Engineer: The target is a carrier domain-containing protein from Actinomycetes, possibly just one domain of it: MVEQRVRAVIAAVFGIAPGELPERASPETVAGWSSLRQVRIMLALEQEFGVEIDPNLIPALTSDGAMTAFVADLVAENAA

The starting antibody Fv, numbered sequentially along each chain, is: VH: EVTLKESGPALVKPTQTLTLTCTFSGFSLDTDDVQVGWIRQPPGKALEWLANILDEEGKLYNPSLKNRLTISKDTSKNQVVLTMTNMDPVDTATYYCARLKRLAFDVWGQGTMVTVSS VL: DIQMTQSPSSLSASVGDRVTITCLASEDIYNILAWYQQKPGKAPKLLIYAASTLQSGVPSRFSGSGSGTDYTLTISSLQPEDFATYYCQQRYKTPLTFGGGTKVEIK

Structure prediction before any mutation:
Amino acid sequence: MVEQRVRAVIAAVFGIAPGELPERASPETVAGWSSLRQVRIMLALEQEFGVEIDPNLIPALTSDGAMTAFVADLVAENAA
Amino acid sequence: EVTLKESGPALVKPTQTLTLTCTFSGFSLDTDDVQVGWIRQPPGKALEWLANILDEEGKLYNPSLKNRLTISKDTSKNQVVLTMTNMDPVDTATYYCARLKRLAFDVWGQGTMVTVSS
Amino acid sequence: DIQMTQSPSSLSASVGDRVTITCLASEDIYNILAWYQQKPGKAPKLLIYAASTLQSGVPSRFSGSGSGTDYTLTISSLQPEDFATYYCQQRYKTPLTFGGGTKVEIK
């Protein structure tokens, strides 16, 4: 499932277990969500899903929900 | 090639502090989004997770061993260090370090046997 | 804590048998489960992660299935090198807990 894989990627970047993430994982709910960790999440999502993420979209992808929707669209598009 | 190797004393007396070092190669804790963890196994018994480290803000400890465990890293030496205080004979086990990549410990060291006895 | 109950604790089987090992989690772990193989005197070896994804270099006779709380490792045709102890592990919540192990022995 894309959502759970996205949450697992986020958790890994913060060194926590996925089940310890808040229901909505974002800079407002997870301590230490820096610009560096934002970039690390994006790079890890690229590796996890085999996609390329436009760097200009990084500022807009600031929650697990936003990341999930975006990655799901990319995976569907690349499968075509 | 990714490798990990545990080092430390084979014999520790009760109440002493155990210090174990995991020396690794083939990956970087600074640039690869991976962690190093410690797992132990008493003779003939199941595996027990002890701790993981990503960085100074990303450390996880088994709550049952709280206050006894400290994990740290020295990325310039490719090492992770585990310290376990107040050792007891029940802590006799083989201690493994392993790389945690995403959801699983994908590469393990060969383990080091630590015996706690007077 | 998420308890992982593994069954059976041991089994005897012959080469060529289909072997099924089960792992029951005390709560949903959302497929964040790994299977390891351990031979005597050796470190564990990762077989399967994310419940069903085969680790690189692991023979295709190994497969994982399940969801929610119920997970299964299957060896479709047991080989001589498969006699070992098998462990499941969840990584959904700390502490990262292992099952008690299943020893697969020669019949």

Analyst: All structures and outcomes here are a model's predictions, unverified by measurement.

Engineer: What does heavy Gly58Asn/Lys101Ala do in the first trial?

Analyst: Heavy Gly58 in CDR-H2 grazes target Phe14 and Gly15, while heavy Lys101 in CDR-H3 has no lasting target contact. Predicted binding is improved, and both replacements enter the template, the best design so far. Asn58 also brushes target Arg37, and Ala101 stays off the target. These contacts explain little, and neither replacement can take the credit alone.

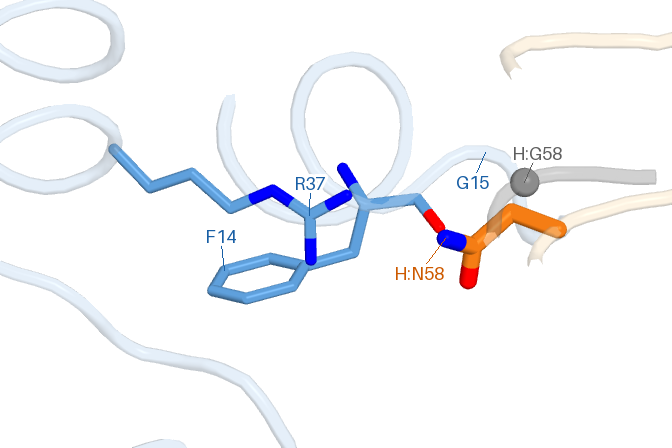
Heavy Gly58Asn near target Phe14, Gly15 and Arg37, with the old residue gray, the new one orange and the target's residues blue. These views use one predicted model apiece and draw its polar contacts as dashes; the discussion ignores those that don't recur across predictions.

Engineer: What about heavy Leu60Trp with light Arg91Asn?

Analyst: Heavy Leu60 in CDR-H2 rests against target Ile16, and light Arg91 in CDR-L3 skims target Ala8, Ile16, Ala17 and Pro18. The pair ranks far lower than the template and has no reliable pose. Tryptophan may be too bulky, but this trial cannot separate the replacements.

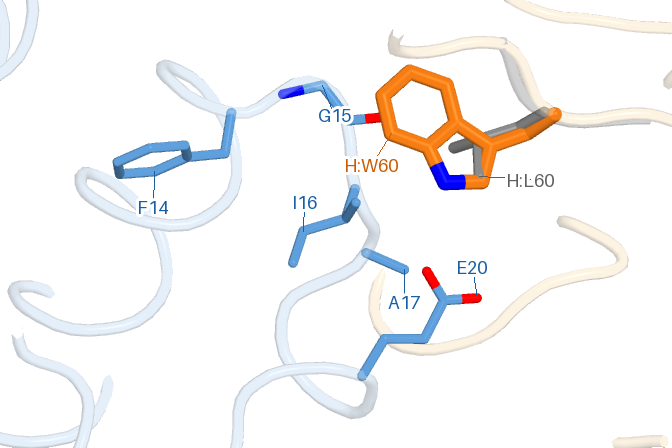
Heavy Leu60Trp, overlaid on the template's pose, near target Gly15, Ile16 and Ala17.

Engineer: And heavy Leu54Phe?

Analyst: This CDR-H2 leucine lies against target Phe14 and Gly15. Predicted binding is greatly reduced. The variant cannot be placed with confidence, so I can only infer that a rigid ring fits poorly where the smaller leucine sits.

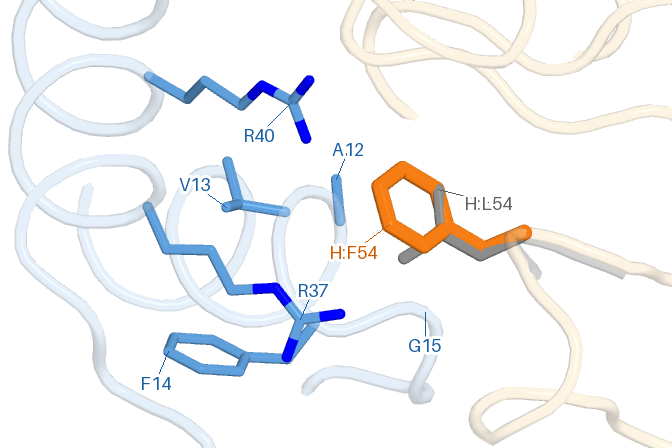
Heavy Leu54Phe, overlaid on the template's pose, beside target Phe14 and Gly15.

Engineer: How does heavy Arg102Asn with light Asn31Lys fare?

Analyst: Heavy Arg102 in CDR-H3 contacts target Ala12 and Ala44, hydrogen-bonds to Gln47 and forms a salt bridge with Glu48. Light Asn31 in CDR-L1 just reaches target Met1. Predicted binding is essentially unchanged, so the template stays. Asn102 keeps only Ala12, while Lys31 settles against Met1. Either the arginine's polar contacts are worth little, or the replacements offset each other.

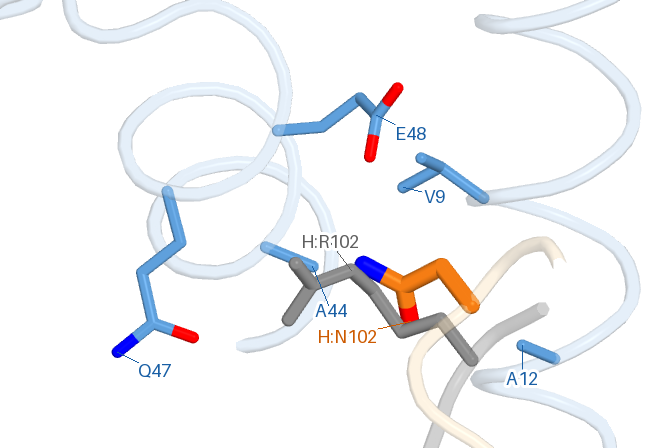
Heavy Arg102Asn with target Ala12, Ala44, Gln47 and Glu48.

Engineer: What happens with heavy Asn58Trp/Arg102Tyr plus light Tyr92Leu?

Analyst: Heavy Asn58 and Arg102 have the contacts already described. Light Tyr92 in CDR-L3 covers target Pro18 and Gly19, sharing a backbone hydrogen bond with the latter. This variant is far inferior by the score. No dependable pose emerges, and added bulk on the heavy chain or the lost light-chain ring could be responsible.

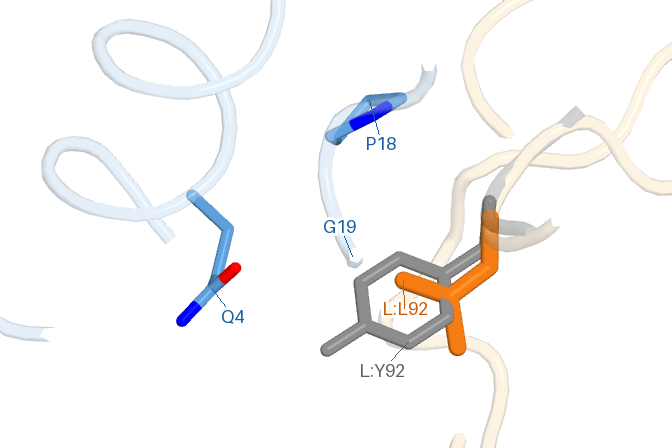
Light Tyr92Leu, overlaid on the template's pose, near target Gln4, Pro18 and Gly19.

Engineer: And light Arg91Asn by itself?

Analyst: The arginine makes only glancing contact with target Ala8 and Ile16 through Pro18. The variant ranks higher and becomes the template. Asn91 brushes just Ala17 and Pro18, and heavy Leu103 now reaches target Pro18. Removing a long, charged side chain may let the neighboring loop sit closer. The earlier paired loss now points toward heavy Leu60Trp.

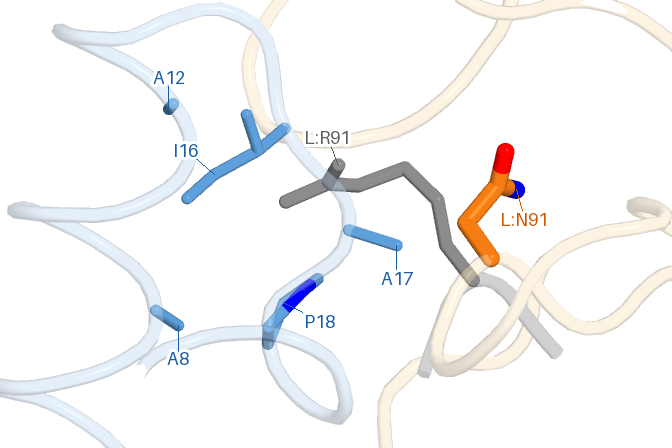
Light Arg91Asn with target Ala8, Ile16, Ala17 and Pro18.

Engineer: What does heavy Asn58Glu do?

Analyst: In this template, heavy Asn58 sits against target Phe14. Predicted binding is sharply reduced, with no trustworthy pose. A longer, charged side chain may be costly beside that nonpolar ring, even with target Arg37 nearby.

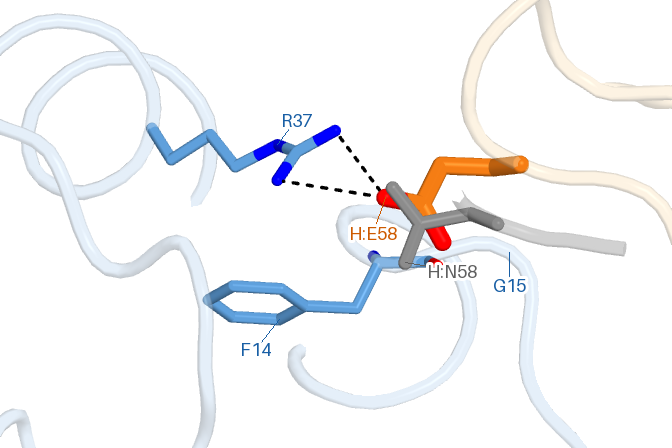
Heavy Asn58Glu beside target Phe14, Gly15 and Arg37.

Engineer: And heavy Asn58Tyr?

Analyst: It replaces the same asparagine beside target Phe14, and it ranks far lower. Its placement is uncertain. Aromatic rings can stack favorably, but the glutamate and tyrosine results together suggest limited room here.

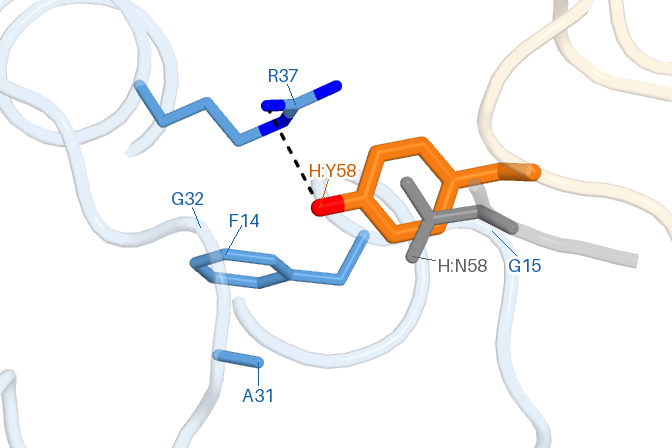
Heavy Asn58Tyr with target Phe14, Gly15, Ala31, Gly32 and Arg37.

Engineer: What comes of heavy Arg102Ile?

Analyst: In the current template, heavy Arg102 merely grazes target Gln47. The variant is superior by the score, so isoleucine is carried forward. It nestles against target Ala8, Val9 and Ala12, a nonpolar helix face that probably suits a branched hydrocarbon. The gain comes although heavy Asp55 loses its salt bridge to target Arg37 and heavy Leu103 leaves target Pro18.

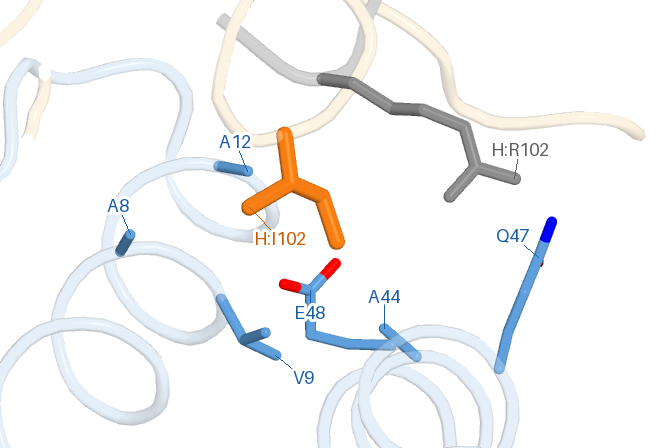
Heavy Arg102Ile with target Ala8, Val9, Ala12 and Gln47.

Engineer: How does heavy Leu60Trp do alone?

Analyst: The leucine still rests on target Ile16. Predicted binding is greatly reduced. Tryptophan spreads over target Gly15, Ile16 and Ala17 and hydrogen-bonds to the Gly15 backbone. Those added contacts do not explain the loss, though accommodating the ring may strain the fit.

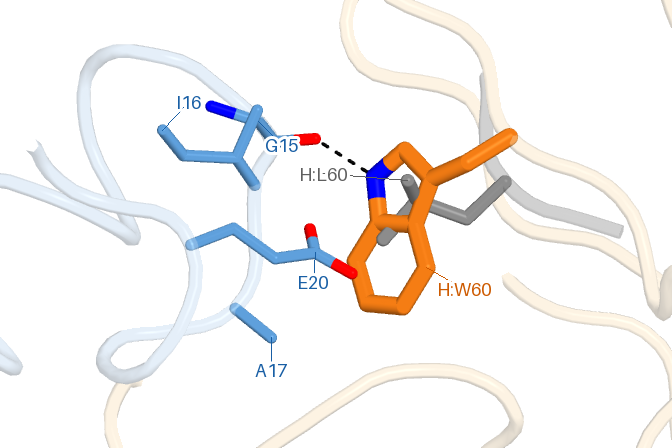
Heavy Leu60Trp beside target Gly15, Ile16, Ala17 and Glu20.

Engineer: What about heavy Leu103Asp with light Tyr30Asp/Ile32Val?

Analyst: Heavy Leu103 in CDR-H3 touches target Ala8. In CDR-L1, light Tyr30 meets target Gln4 and light Ile32 meets target Pro18. Predicted binding is improved, and all three replacements join the template. Asp103 forms a salt bridge with target Arg5, Asp30 adds a hydrogen bond to Gln4, and Val32 keeps Pro18. Light Ala50 also comes against Arg5. Pairing with the polar end of this helix plausibly helps, though no replacement is isolated.

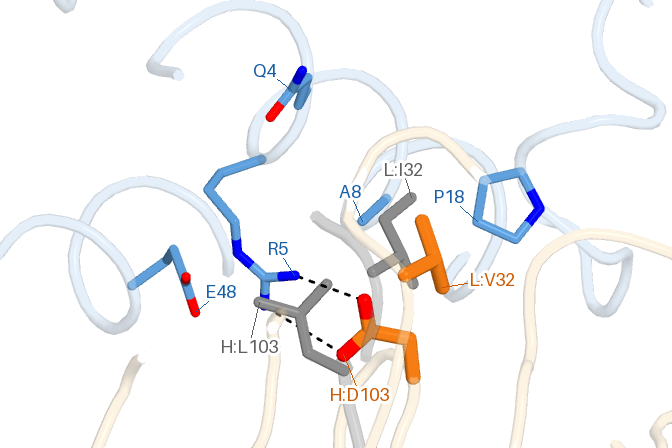
Heavy Leu103Asp and light Ile32Val with target Gln4, Arg5, Ala8 and Pro18.

Engineer: And heavy Leu60Phe?

Analyst: Again the leucine's partner is target Ile16. This trial ranks far lower. Phenylalanine contacts target Gly15 as well, while light Asp30 loses its hydrogen bond to target Gln4. As with tryptophan, a ring here may disturb how the whole antibody sits.

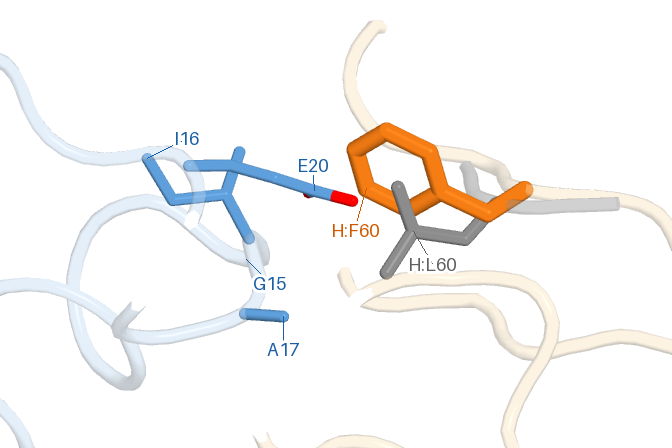
Heavy Leu60Phe near target Gly15 and Ile16.

Engineer: What does heavy Asn58Val/Ile102Arg/Asp103Tyr give?

Analyst: Heavy Asn58 skims target Phe14, Gly15 and Arg37, heavy Ile102 covers the nonpolar helix face, and heavy Asp103 pairs with target Arg5. The result is far inferior by the score. Val58 meets Gly15, and Arg102 finds no stable partner. Tyr103 hydrogen-bonds to the backbone of target Ala8 and Ala12 and lies against Ala12 and Pro18. Light Lys93 gains target Glu20, but heavy Asp33 loses its packing against target Arg40, as does light Ala50 against Arg5. Giving up the nonpolar contact and the salt bridge probably outweighs the additions.

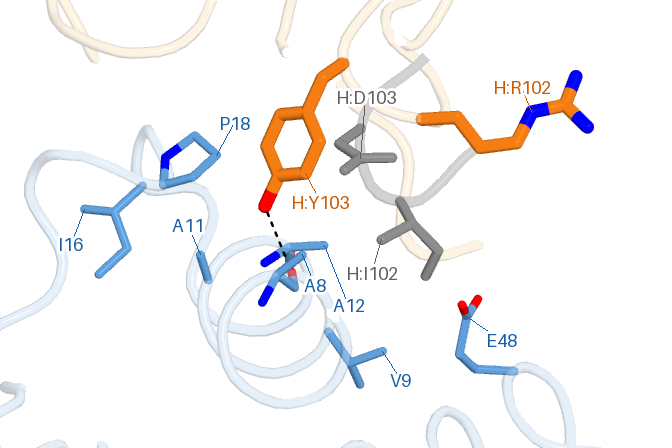
Heavy Ile102Arg/Asp103Tyr with target Ala8, Val9, Ala12 and Pro18.

Engineer: How about heavy Leu60Asp with light Ser52Thr?

Analyst: Heavy Leu60 contacts target Ile16, whereas light Ser52 in CDR-L2 has no persistent target contact. Predicted binding is steeply reduced, and the pose is unresolved. A charge facing the nonpolar isoleucine is the likelier cause, although the threonine cannot be excluded.

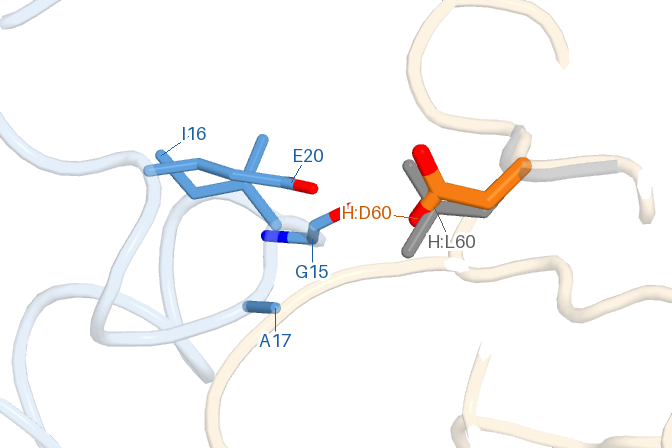
Heavy Leu60Asp, overlaid on the template's pose, near target Gly15, Ile16 and Glu20.

Engineer: And heavy Asp103Glu with light Ala50Trp/Ser52Val?

Analyst: Heavy Asp103 and light Ala50 both engage target Arg5, while light Ser52 stays clear. The combination ranks far lower. Glu103 loses the salt bridge and lies near the like charge of target Glu48. Trp50 covers target Gln4, Arg5 and Ala8, and Val52 remains out of contact. Heavy Asp33 gains target Val13, but heavy Ile102 loses target Ala12. Charge repulsion and crowding by tryptophan are both plausible causes.

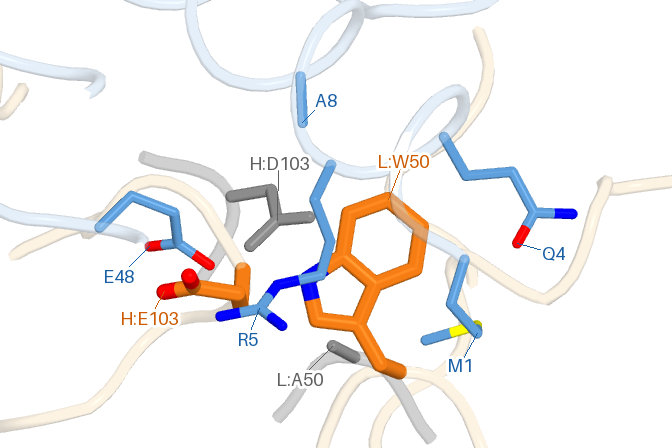
Light Ala50Trp and heavy Asp103Glu with target Gln4, Arg5, Ala8 and Glu48.

Engineer: What happens with heavy Ile102Leu and light Tyr92Phe?

Analyst: The isoleucine spans target Ala8, Val9 and Ala12, and the tyrosine lies over target Pro18 and Gly19. Predicted binding is reduced, though less severely. Phe92 preserves the packing and backbone hydrogen bond, but Leu102 retains only Val9. Isoleucine's branching seems to fit better, although the missing tyrosine hydroxyl may also matter.

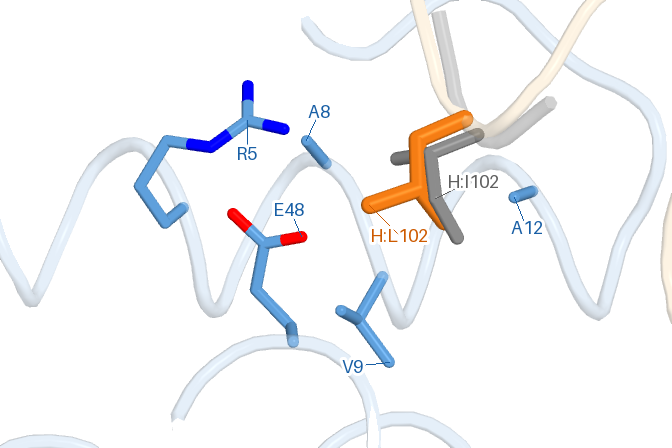
Heavy Ile102Leu beside target Ala8, Val9 and Ala12.

Engineer: And heavy Ile102Arg with light Asn91Ser?

Analyst: Heavy Ile102 occupies that same patch, and light Asn91 brushes target Ala17 and Pro18. By the score this pair is far inferior, and it yields no credible pose. Returning a charge to the nonpolar patch probably hurts, while serine's share is unknown.

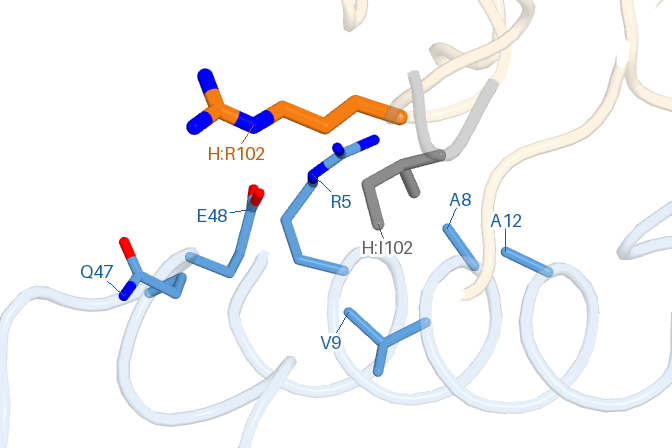
Heavy Ile102Arg, overlaid on the template's pose, near target Ala8, Val9, Ala12 and Glu48.

Engineer: Which design is best overall?

Analyst: The template carrying heavy Gly58Asn/Lys101Ala/Arg102Ile/Leu103Asp and light Tyr30Asp/Ile32Val/Arg91Asn. It ranks far higher than the start, and its interface is confidently predicted. Its sequence is: VH: EVTLKESGPALVKPTQTLTLTCTFSGFSLDTDDVQVGWIRQPPGKALEWLANILDEENKLYNPSLKNRLTISKDTSKNQVVLTMTNMDPVDTATYYCARLAIDAFDVWGQGTMVTVSS VL: DIQMTQSPSSLSASVGDRVTITCLASEDIDNVLAWYQQKPGKAPKLLIYAASTLQSGVPSRFSGSGSGTDYTLTISSLQPEDFATYYCQQNYKTPLTFGGGTKVEIK

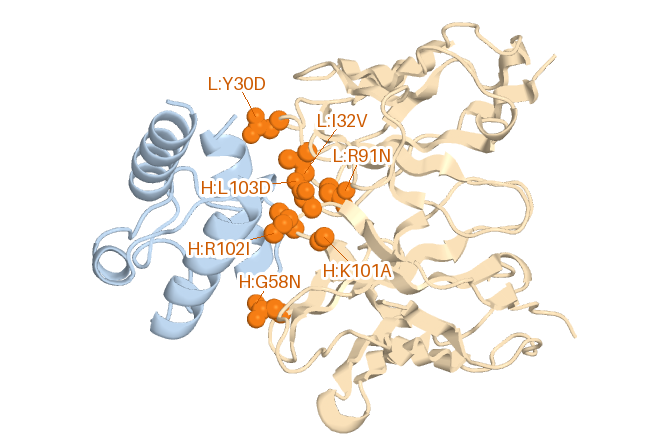
The final complex, with the target pale blue, the binder pale orange and side chains that differ from the start as orange spheres.

Engineer: What does this target want from a binder?

Analyst: Along the target's first helix, the predictions favor isoleucine at heavy 102 against Ala8, Val9 and Ala12. They also favor, as a group, aspartate at heavy 103 for target Arg5, aspartate at light 30 for target Gln4 and valine at light 32 for target Pro18.

Over target Phe14 to Ile16, they favor leucines at heavy 54 and 60 and a compact, neutral asparagine at heavy 58. Near target Pro18, asparagine at light 91 is preferred to arginine. The best model also keeps light Tyr92 on target Pro18 and Gly19, and light Thr94 hydrogen-bonded to target Glu20. Heavy Asp33 and Asp55 form salt bridges with target Arg40 and Arg37, the latter present again, though no trial isolates these supporting residues.

The predictions argue against aromatic rings at heavy 54, 58 and 60 and glutamate at heavy 58. Less certainly, they disfavor aspartate at heavy 60, larger residues at heavy 103 and bulk at light 50. They favor side chains of matching size and polarity over larger ones that simply touch more of the target.